# Nanobody substitutions against a Meiothermus DUF86 domain-containing protein

This site mixes charged and apolar side chains across helices and loops, so a binder must bury surface while paying for the water it strips from polar groups. The target is a DUF86 domain-containing protein from Meiothermus, and the binder is a 118-residue nanobody. All structures and changes in binding described here are computed, not measured.

Target sequence: MRHPTPPNPHLQKRVYLEQMQEAARRVLRYTAGMKLADFAADLRTQDAVRHNLHRLGTMAAAMHPSLREELPELDWRSILDLPDLVSHLHFGIQDEILWDLIRRTLPYWLVVLEEALEQSV

Starting binder: QWQLVESGGGLVQAGGSLRLSCTASGFTVSSAFMGWYRQTAGNEREWVAFIISERLLFYADSVKGRFTISRDNAKNTVYLQMNSLKPEDTAVYYCAAQLLRSRGEVHWGQGTPVTVSS

Co-folded model of the target and the binder:
């Protein structure tokens, strides 16, 4: 007869990091081969991008702060702001901001996430 | 009660530089999305630069490489360093804030005029 093993805290961290990685991978996959004009004209892709950026931020927020501190290479402050950015930005530039994030920033975050997940045992 | 106060505008020759400042009171700039807009006579406001965090800085294509947005949390101030100014940059420049706790309301400063002479 076996007792259920309590969840491994390291495994819980891994689950959140995997969800963040998948969200980032989806955004890059959905926008592959596009230019800004293609993205700006594609409301379906914009909605899917906003959803996954929101998910990236909410998964980061669900992690205990001490687990985030174990990966200081990741820009947690920016990631934690994503849900508010994609939901409430009123400056009239949301597709340009999202596009710059996708092209200049998100690939770097994904590399950091992938390295962290490869190091996790 | 919150307030945004811009300063640093003025008259400058083409090719010159200006540094605009926006000092906030009533809230912390690090807990808001901060940006700069500009407006020419008879036209709508256009965005210029936007700061989410120290690593998430955004610029309109017309100012990339010439303008730099930054913030100083200790002074509760956001800056716009404007270099290589052109007559086309002539406008009233507005600081804007979107507080994270508000329902998406954008708060504006009074504006600071910038004139770039040829």
């Amino acid at each position: 007869m076996r007792h259920p093993t309590p969840p491994n805290p390291h495994l819980q961290k891994r689950v959140y990091l995997e969800q963040m990685q998948e969200a980032a991978r989806r955004v890059l996959r959905y926008t592959a081969g596009m230019k800004l004009a293609d993205f700006a004209a594609d409301l379906r892709t914009q909605d899917a991008v906003r959803h996954n950026l929101h998910r990236l931020g909410t998964m980061a927020a669900a992690m205990h702060p001490s687990l985030r501190e174990e990966l200081p290479e990741l820009d947690w402050r920016s990631i934690l702001d994503l849900p508010d950015l994609v939901s409430h930005l009123h400056f009239g530039i949301q597709d340009e901001i999202l596009w710059d994030l996708i092209r200049r920033t998100l690939p770097y975050w994904l590399v950091v996430l992938e390295e962290a997940l490869e190091q996790s045992v | 009660q919150w307030q945004l106060v811009e300063s640093g505008g003025g008259l400058v020759q083409a090719g010159g530089s200006l540094r605009l400042s926006c000092t906030a009171s009533g809230f912390t700039v690090s807990s808001a999305f901060m940006g700069w807009y500009r407006q020419t006579a008879g036209n709508e406001r256009e965005w210029v630069a936007f700061i989410i965090s120290e690593r998430l800085l955004f610029y309109a294509d017309s100012v990339k490489g010439r303008f730099t947005i930054s913030r100083d949390n200790a002074k509760n101030t956001v800056y716009l360093q404007m270099n290589s100014l052109k007559p086309e940059d002539t406008a009233v420049y507005y600081c804007a804030a979107q507080l994270l706790r508000s329902r998406g309301e954008v708060h504006w400063g009074q504006g600071t005029p910038v004139t770039v002479s040829s």

Numbering is sequential along each chain and follows no antibody scheme. Each candidate is built on and compared with the reference, the best design so far. The first reference is the starting binder, which cannot be placed reliably on the target.

Candidate 1. With E54D in CDR2, the binder is predicted to bind about as well as before. The side chain shortens but keeps its charge. Neither version settles into a dependable pose, so there are no contacts to interpret, and E54 stays.

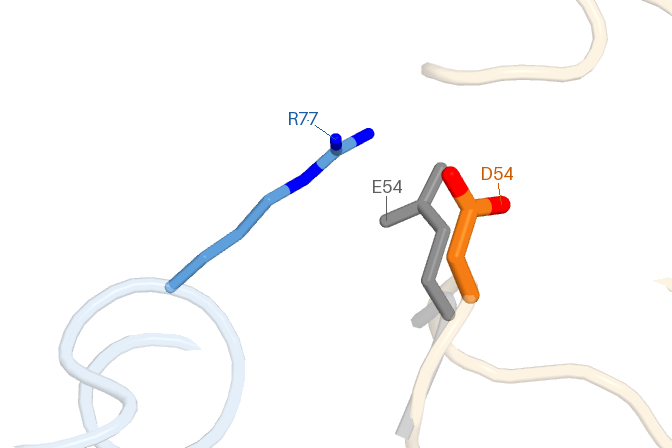
E54D with target R77, showing the old side chain in gray, the new one in orange and the target residue in blue. In every panel, a dashed line is a polar contact in that particular model; the description keeps to bonds found in a majority of the models.

Candidate 2. The CDR2 substitution R55Y matches the reference in predicted binding. The tyrosine rests against target D75, whereas the arginine has no reliable placement. That contact brings no evident advantage, and R55 is retained.

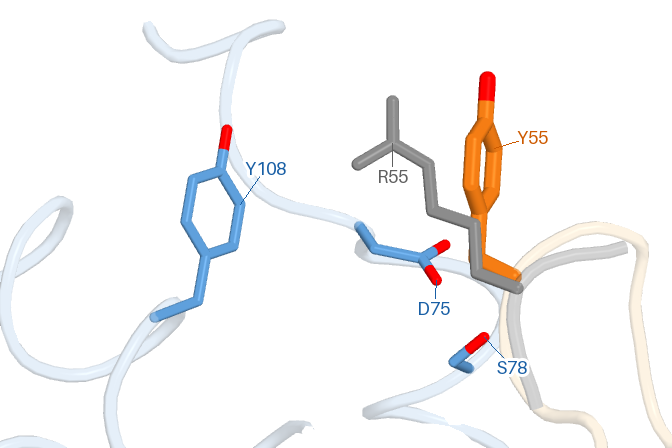
R55Y with target D75, S78 and Y108.

Candidate 3. Within CDR3, A96L decreases the binder's predicted affinity. Leucine may need more room than this position offers, but with both poses uncertain, contacts cannot explain the result. A96 stays.

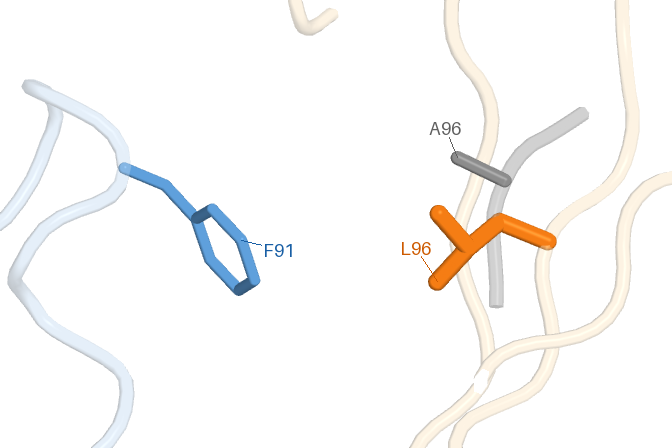
A96L with target F91.

Candidate 4. The L100K substitution in CDR3 greatly boosts predicted affinity. Where the leucine could not be placed, the lysine lies against target D81 and forms a salt bridge with it. Pairing with this carboxylate plausibly anchors the loop and helps orient the binder. This candidate becomes the reference.

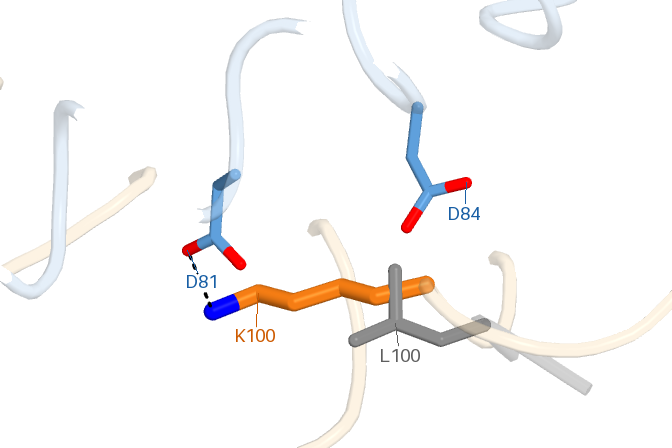
L100K with target D81 and D84.

Candidate 5. Against the new reference, F58R in CDR2 is computed to bind worse. The phenylalanine contacts target I97 and D100. Arginine gives up I97, but forms a salt bridge with target D100 and a hydrogen bond to target T105. Contacts shift elsewhere too, and binder L57 loses its backbone hydrogen bond to target R104. The new polar bonds apparently do not repay the lost aromatic packing, so F58 stays.

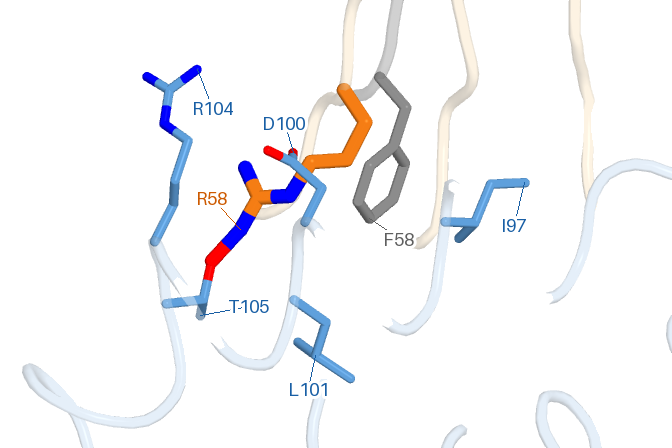
F58R with target I97, D100, L101, R104 and T105.

Candidate 6. Due to F33M in CDR1, the modelled interaction is undermined. The ring spans target D84, L85 and L89, while methionine reaches only L89. Binder R101 gains a backbone hydrogen bond to target D84, but binder F50 and L56 lose some packing. A flexible chain seems to cover this patch less well than a flat ring, and F33 is kept.

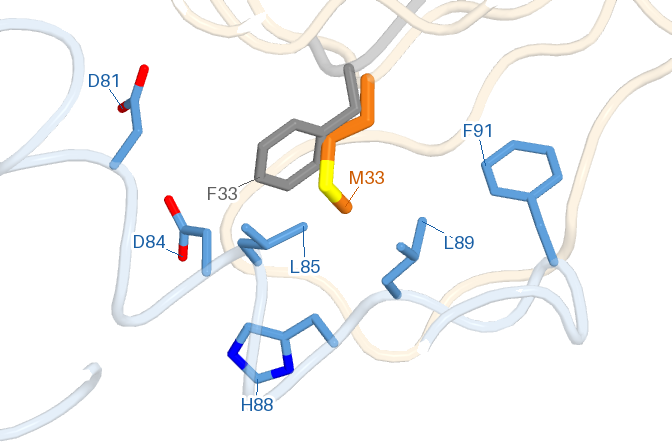
F33M with target D81, D84, L85, H88, L89 and F91.

Candidate 7. As for F50W in CDR2, predicted binding ends up far worse. Phenylalanine meets a hydrophobic cluster of target L89, F91, I93 and I97, of which tryptophan keeps only I97. Despite some gains nearby, binder Q98 also loses its hydrogen bond to the backbone of target H90. The larger ring probably fits poorly and displaces its neighbours. It is dropped.

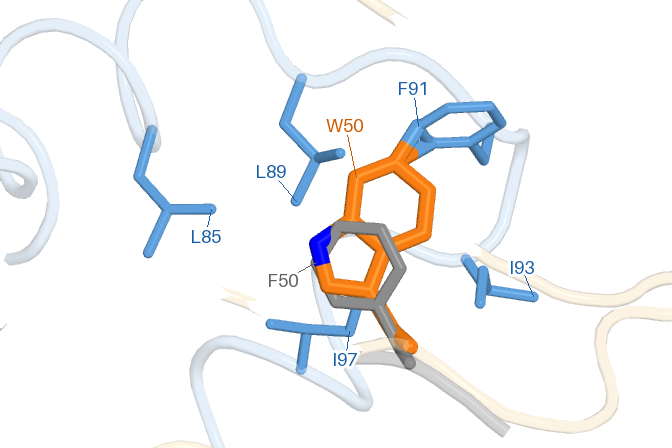
F50W with target L85, L89, F91, I93 and I97.

Candidate 8. F50G falls far short of the reference in predicted binding. Glycine makes no lasting contact with the cluster, and binder L56 loses target L101. Removing the ring likely leaves a hole in the interface and may loosen the backbone, so F50 stays.

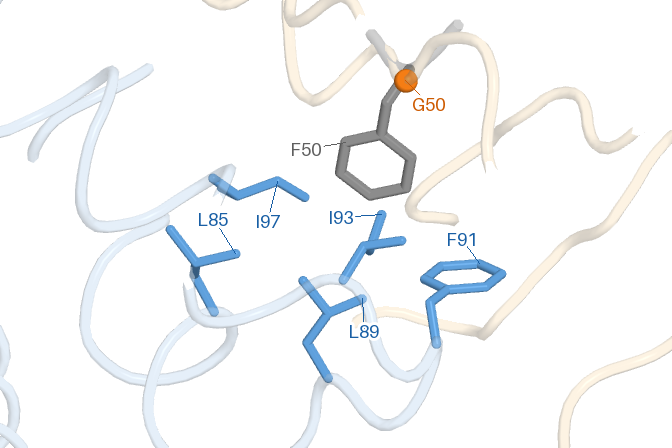
F50G with target L85, L89, F91, I93 and I97.

Candidate 9. At the same position, F50L does not appreciably alter predicted affinity. Leucine holds target F91 and I97 while giving up L89 and I93, and binder W47 picks up target I97. Unlike tryptophan and glycine, it preserves the F91 contact, which suggests that a suitably sized hydrophobe matters more than aromaticity. The reference keeps F50.

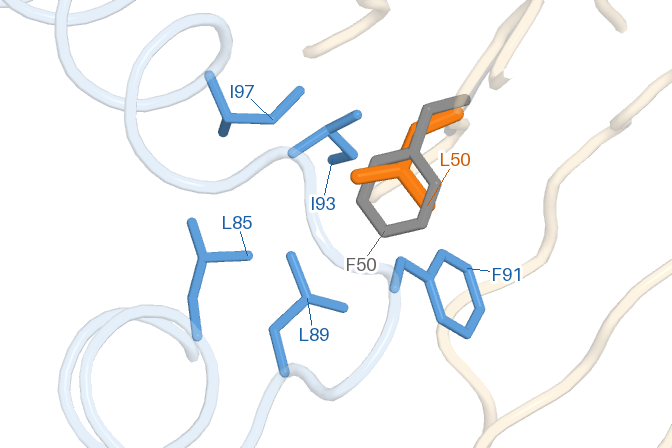
F50L with target L85, L89, F91, I93 and I97.

Candidate 10. The S53T substitution in CDR2 boosts predicted affinity. Threonine preserves serine's hydrogen bond to target S78 and adds packing against target R77 and S78. Binder W47 and F58 also gain contact with target E96 and L101, respectively. The added methyl group plausibly tightens the fit without sacrificing the hydroxyl. The reference now carries L100K+S53T.

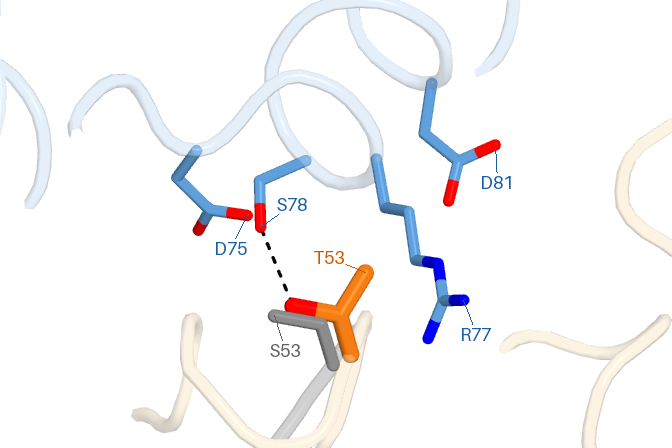
S53T with target D75, R77, S78 and D81.

Candidate 11. Compared with this reference, T53D is predicted to bind worse. Aspartate forms a salt bridge with target R77, but loses threonine's packing and its hydrogen bond to target S78. It also sits near the negative charge of target D75. Repulsion and lost contacts likely outweigh the new ion pair, and T53 stays.

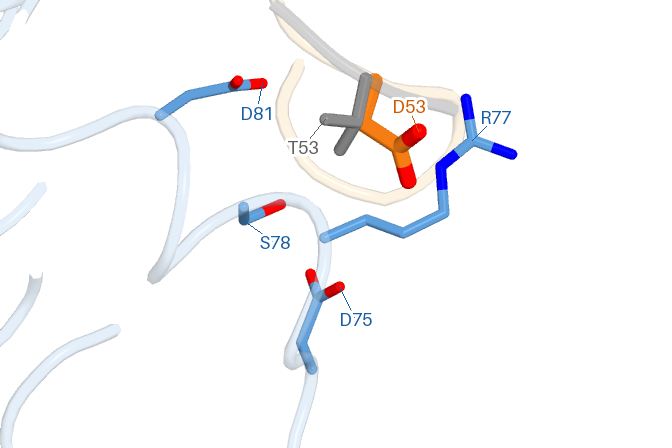
T53D with target D75, R77, S78 and D81.

Candidate 12. Due to L56D in CDR2, the computed interaction is severely undermined. Leucine lies against target S78 and T105, whereas the aspartate variant has no dependable pose. The cost of burying a carboxylate against an already acidic surface is a possible cause. L56 is retained.

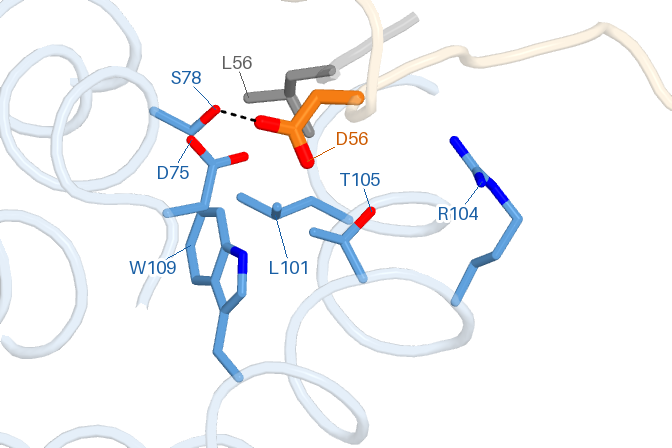
L56D with target D75, S78, L101, R104, T105 and W109.

Candidate 13. With F33L, the binder is expected to bind far worse. The ring's packing on target D84, L85 and L89 gives way to an uncertain pose, so no new contacts can be assessed. As with methionine, hydrophobicity alone appears insufficient, and F33 stays.

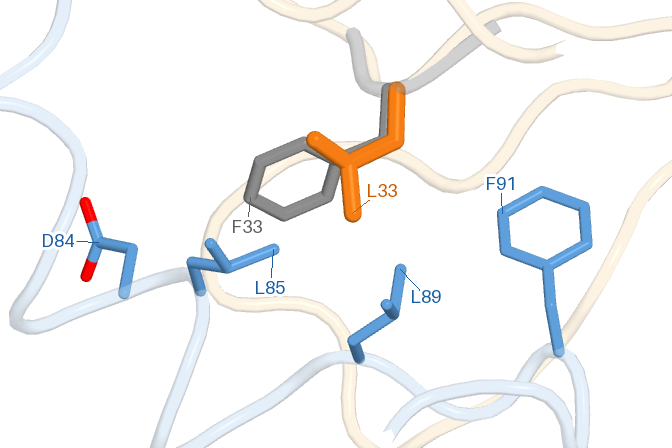
F33L laid onto the earlier design's pose, with target D84, L85, L89 and F91.

Candidate 14. The CDR2 substitution I52V outperforms the reference in predicted binding. Isoleucine touches target D81, while the smaller valine touches both D81 and L85. Binder F50 now reaches target L85 too, although binder R101 loses a salt bridge with target D81. Trimming the side chain may let the hydrophobic surfaces settle closer together. The reference becomes L100K+S53T+I52V.

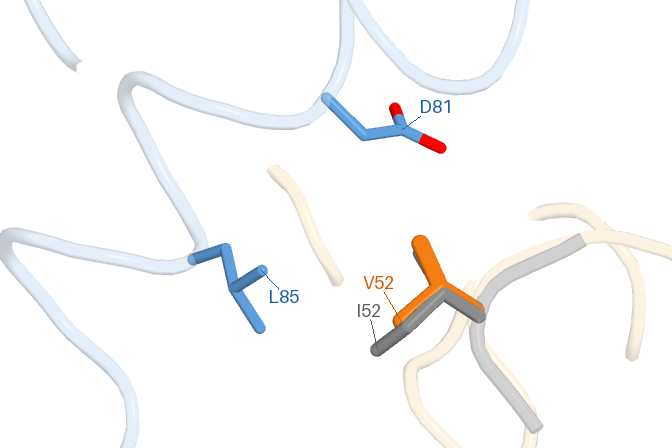
I52V with target D81 and L85.

Candidate 15. Within CDR3, K100H sharply decreases predicted affinity. Lysine's packing and salt bridge with target D81 disappear, and histidine only grazes target D81 and D84. Being shorter and mostly uncharged at neutral pH, it probably fails, as the original leucine does, to offer the carboxylate a positive partner. K100 stays.

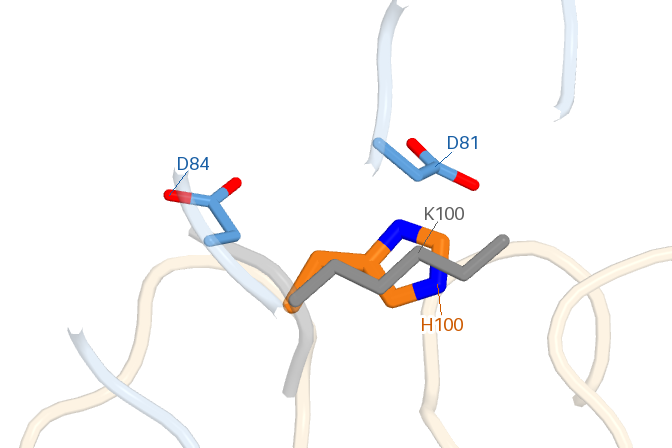
K100H with target D81 and D84.

Candidate 16. The F33R substitution severely compromises modelled affinity. Arginine forms salt bridges with target D81 and D84 and still lies against D84 and L85, but loses L89. Binder F50 also loses target L85, and binder V106 loses target H90. Complementary charge apparently cannot replace the ring's shape and the packing around it, so the reference is unchanged.

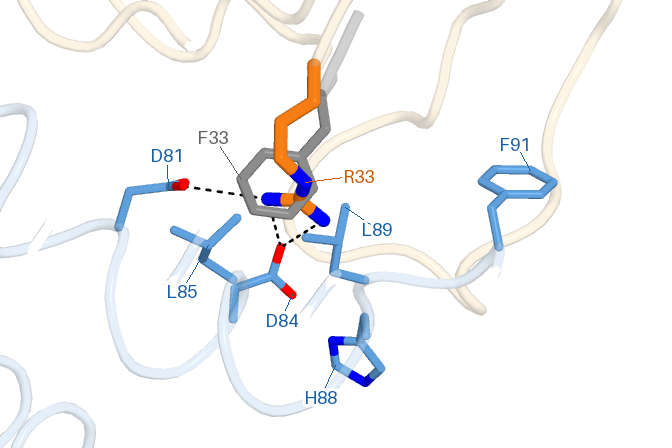
F33R with target D81, D84, L85, H88, L89 and F91.

Candidate 17. Set against the reference, A97W in CDR3 is about equivalent in predicted binding. Alanine and tryptophan alike only brush target F91, so the extra bulk seems to add no useful interface. A97 is kept.

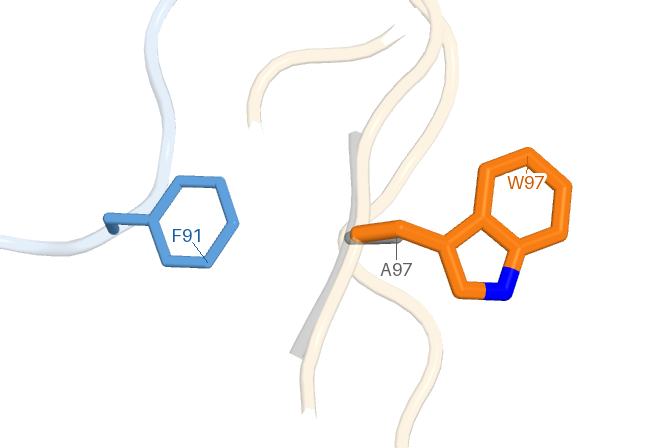
A97W with target F91.

Candidate 18. Due to F33L, now in the V52 background, the predicted interaction is again greatly weakened. Leucine contacts target F91 instead of D84, L85 and L89. Binder W47 gains a hydrogen bond to target E96, but binder V52 loses target L85. A large loss in both backgrounds points to a need for phenylalanine's broad face, and F33 stays.

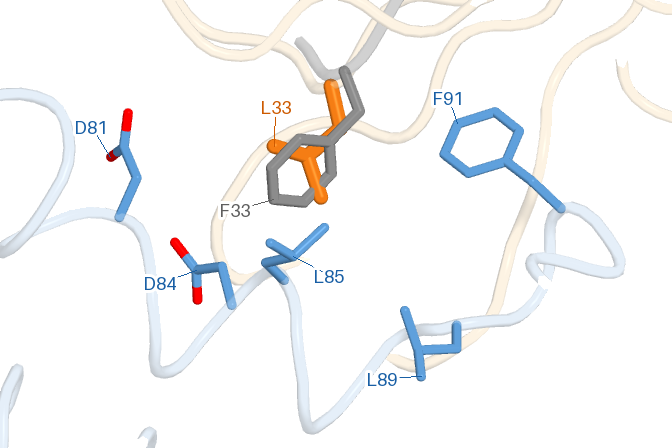
F33L with target D81, D84, L85, L89 and F91.

The best design overall is candidate 14, I52V+S53T+L100K. It is predicted to bind far better than the starting binder, and its interface is modelled with confidence.

Final binder: QWQLVESGGGLVQAGGSLRLSCTASGFTVSSAFMGWYRQTAGNEREWVAFIVTERLLFYADSVKGRFTISRDNAKNTVYLQMNSLKPEDTAVYYCAAQLKRSRGEVHWGQGTPVTVSS

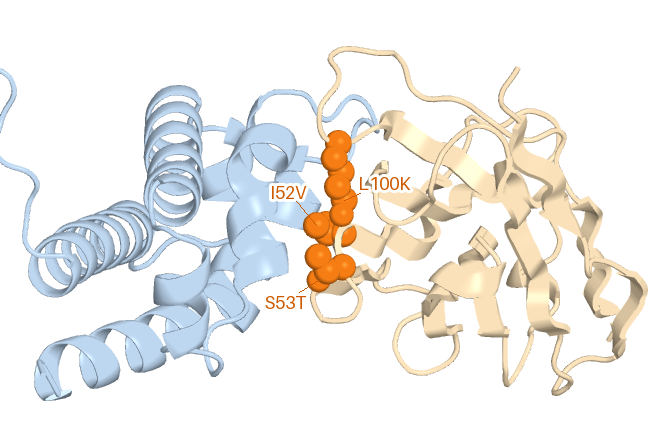
The final complex, with the target in pale blue, the binder in pale orange and the side chains changed by I52V+S53T+L100K as orange spheres.

The predictions favor a closely fitted hydrophobic centre with specific polar partners around it. Binder position 33 prefers phenylalanine across target D84, L85 and L89. Binder position 50 takes phenylalanine or leucine against target F91 and I97, and position 52 does better with valine than isoleucine. Binder L56 and F58 both fare better than the charged replacements tried. Among polar residues, the predictions favor lysine at binder position 100 to pair with target D81, and threonine at 53 to pack against and hydrogen bond with target S78. In the final model, binder Y37 and Q98 also hydrogen bond to the backbone of the target's H88–F91 loop, though neither is tested by substitution.

The predictions argue against replacing the binder's ring at 33, putting tryptophan or glycine at 50, removing the positive charge at 100, or placing aspartate at 53 or 56. They also disfavor trading packing for ion pairs: F33R, T53D and F58R all gain salt bridges, yet all are predicted to bind worse.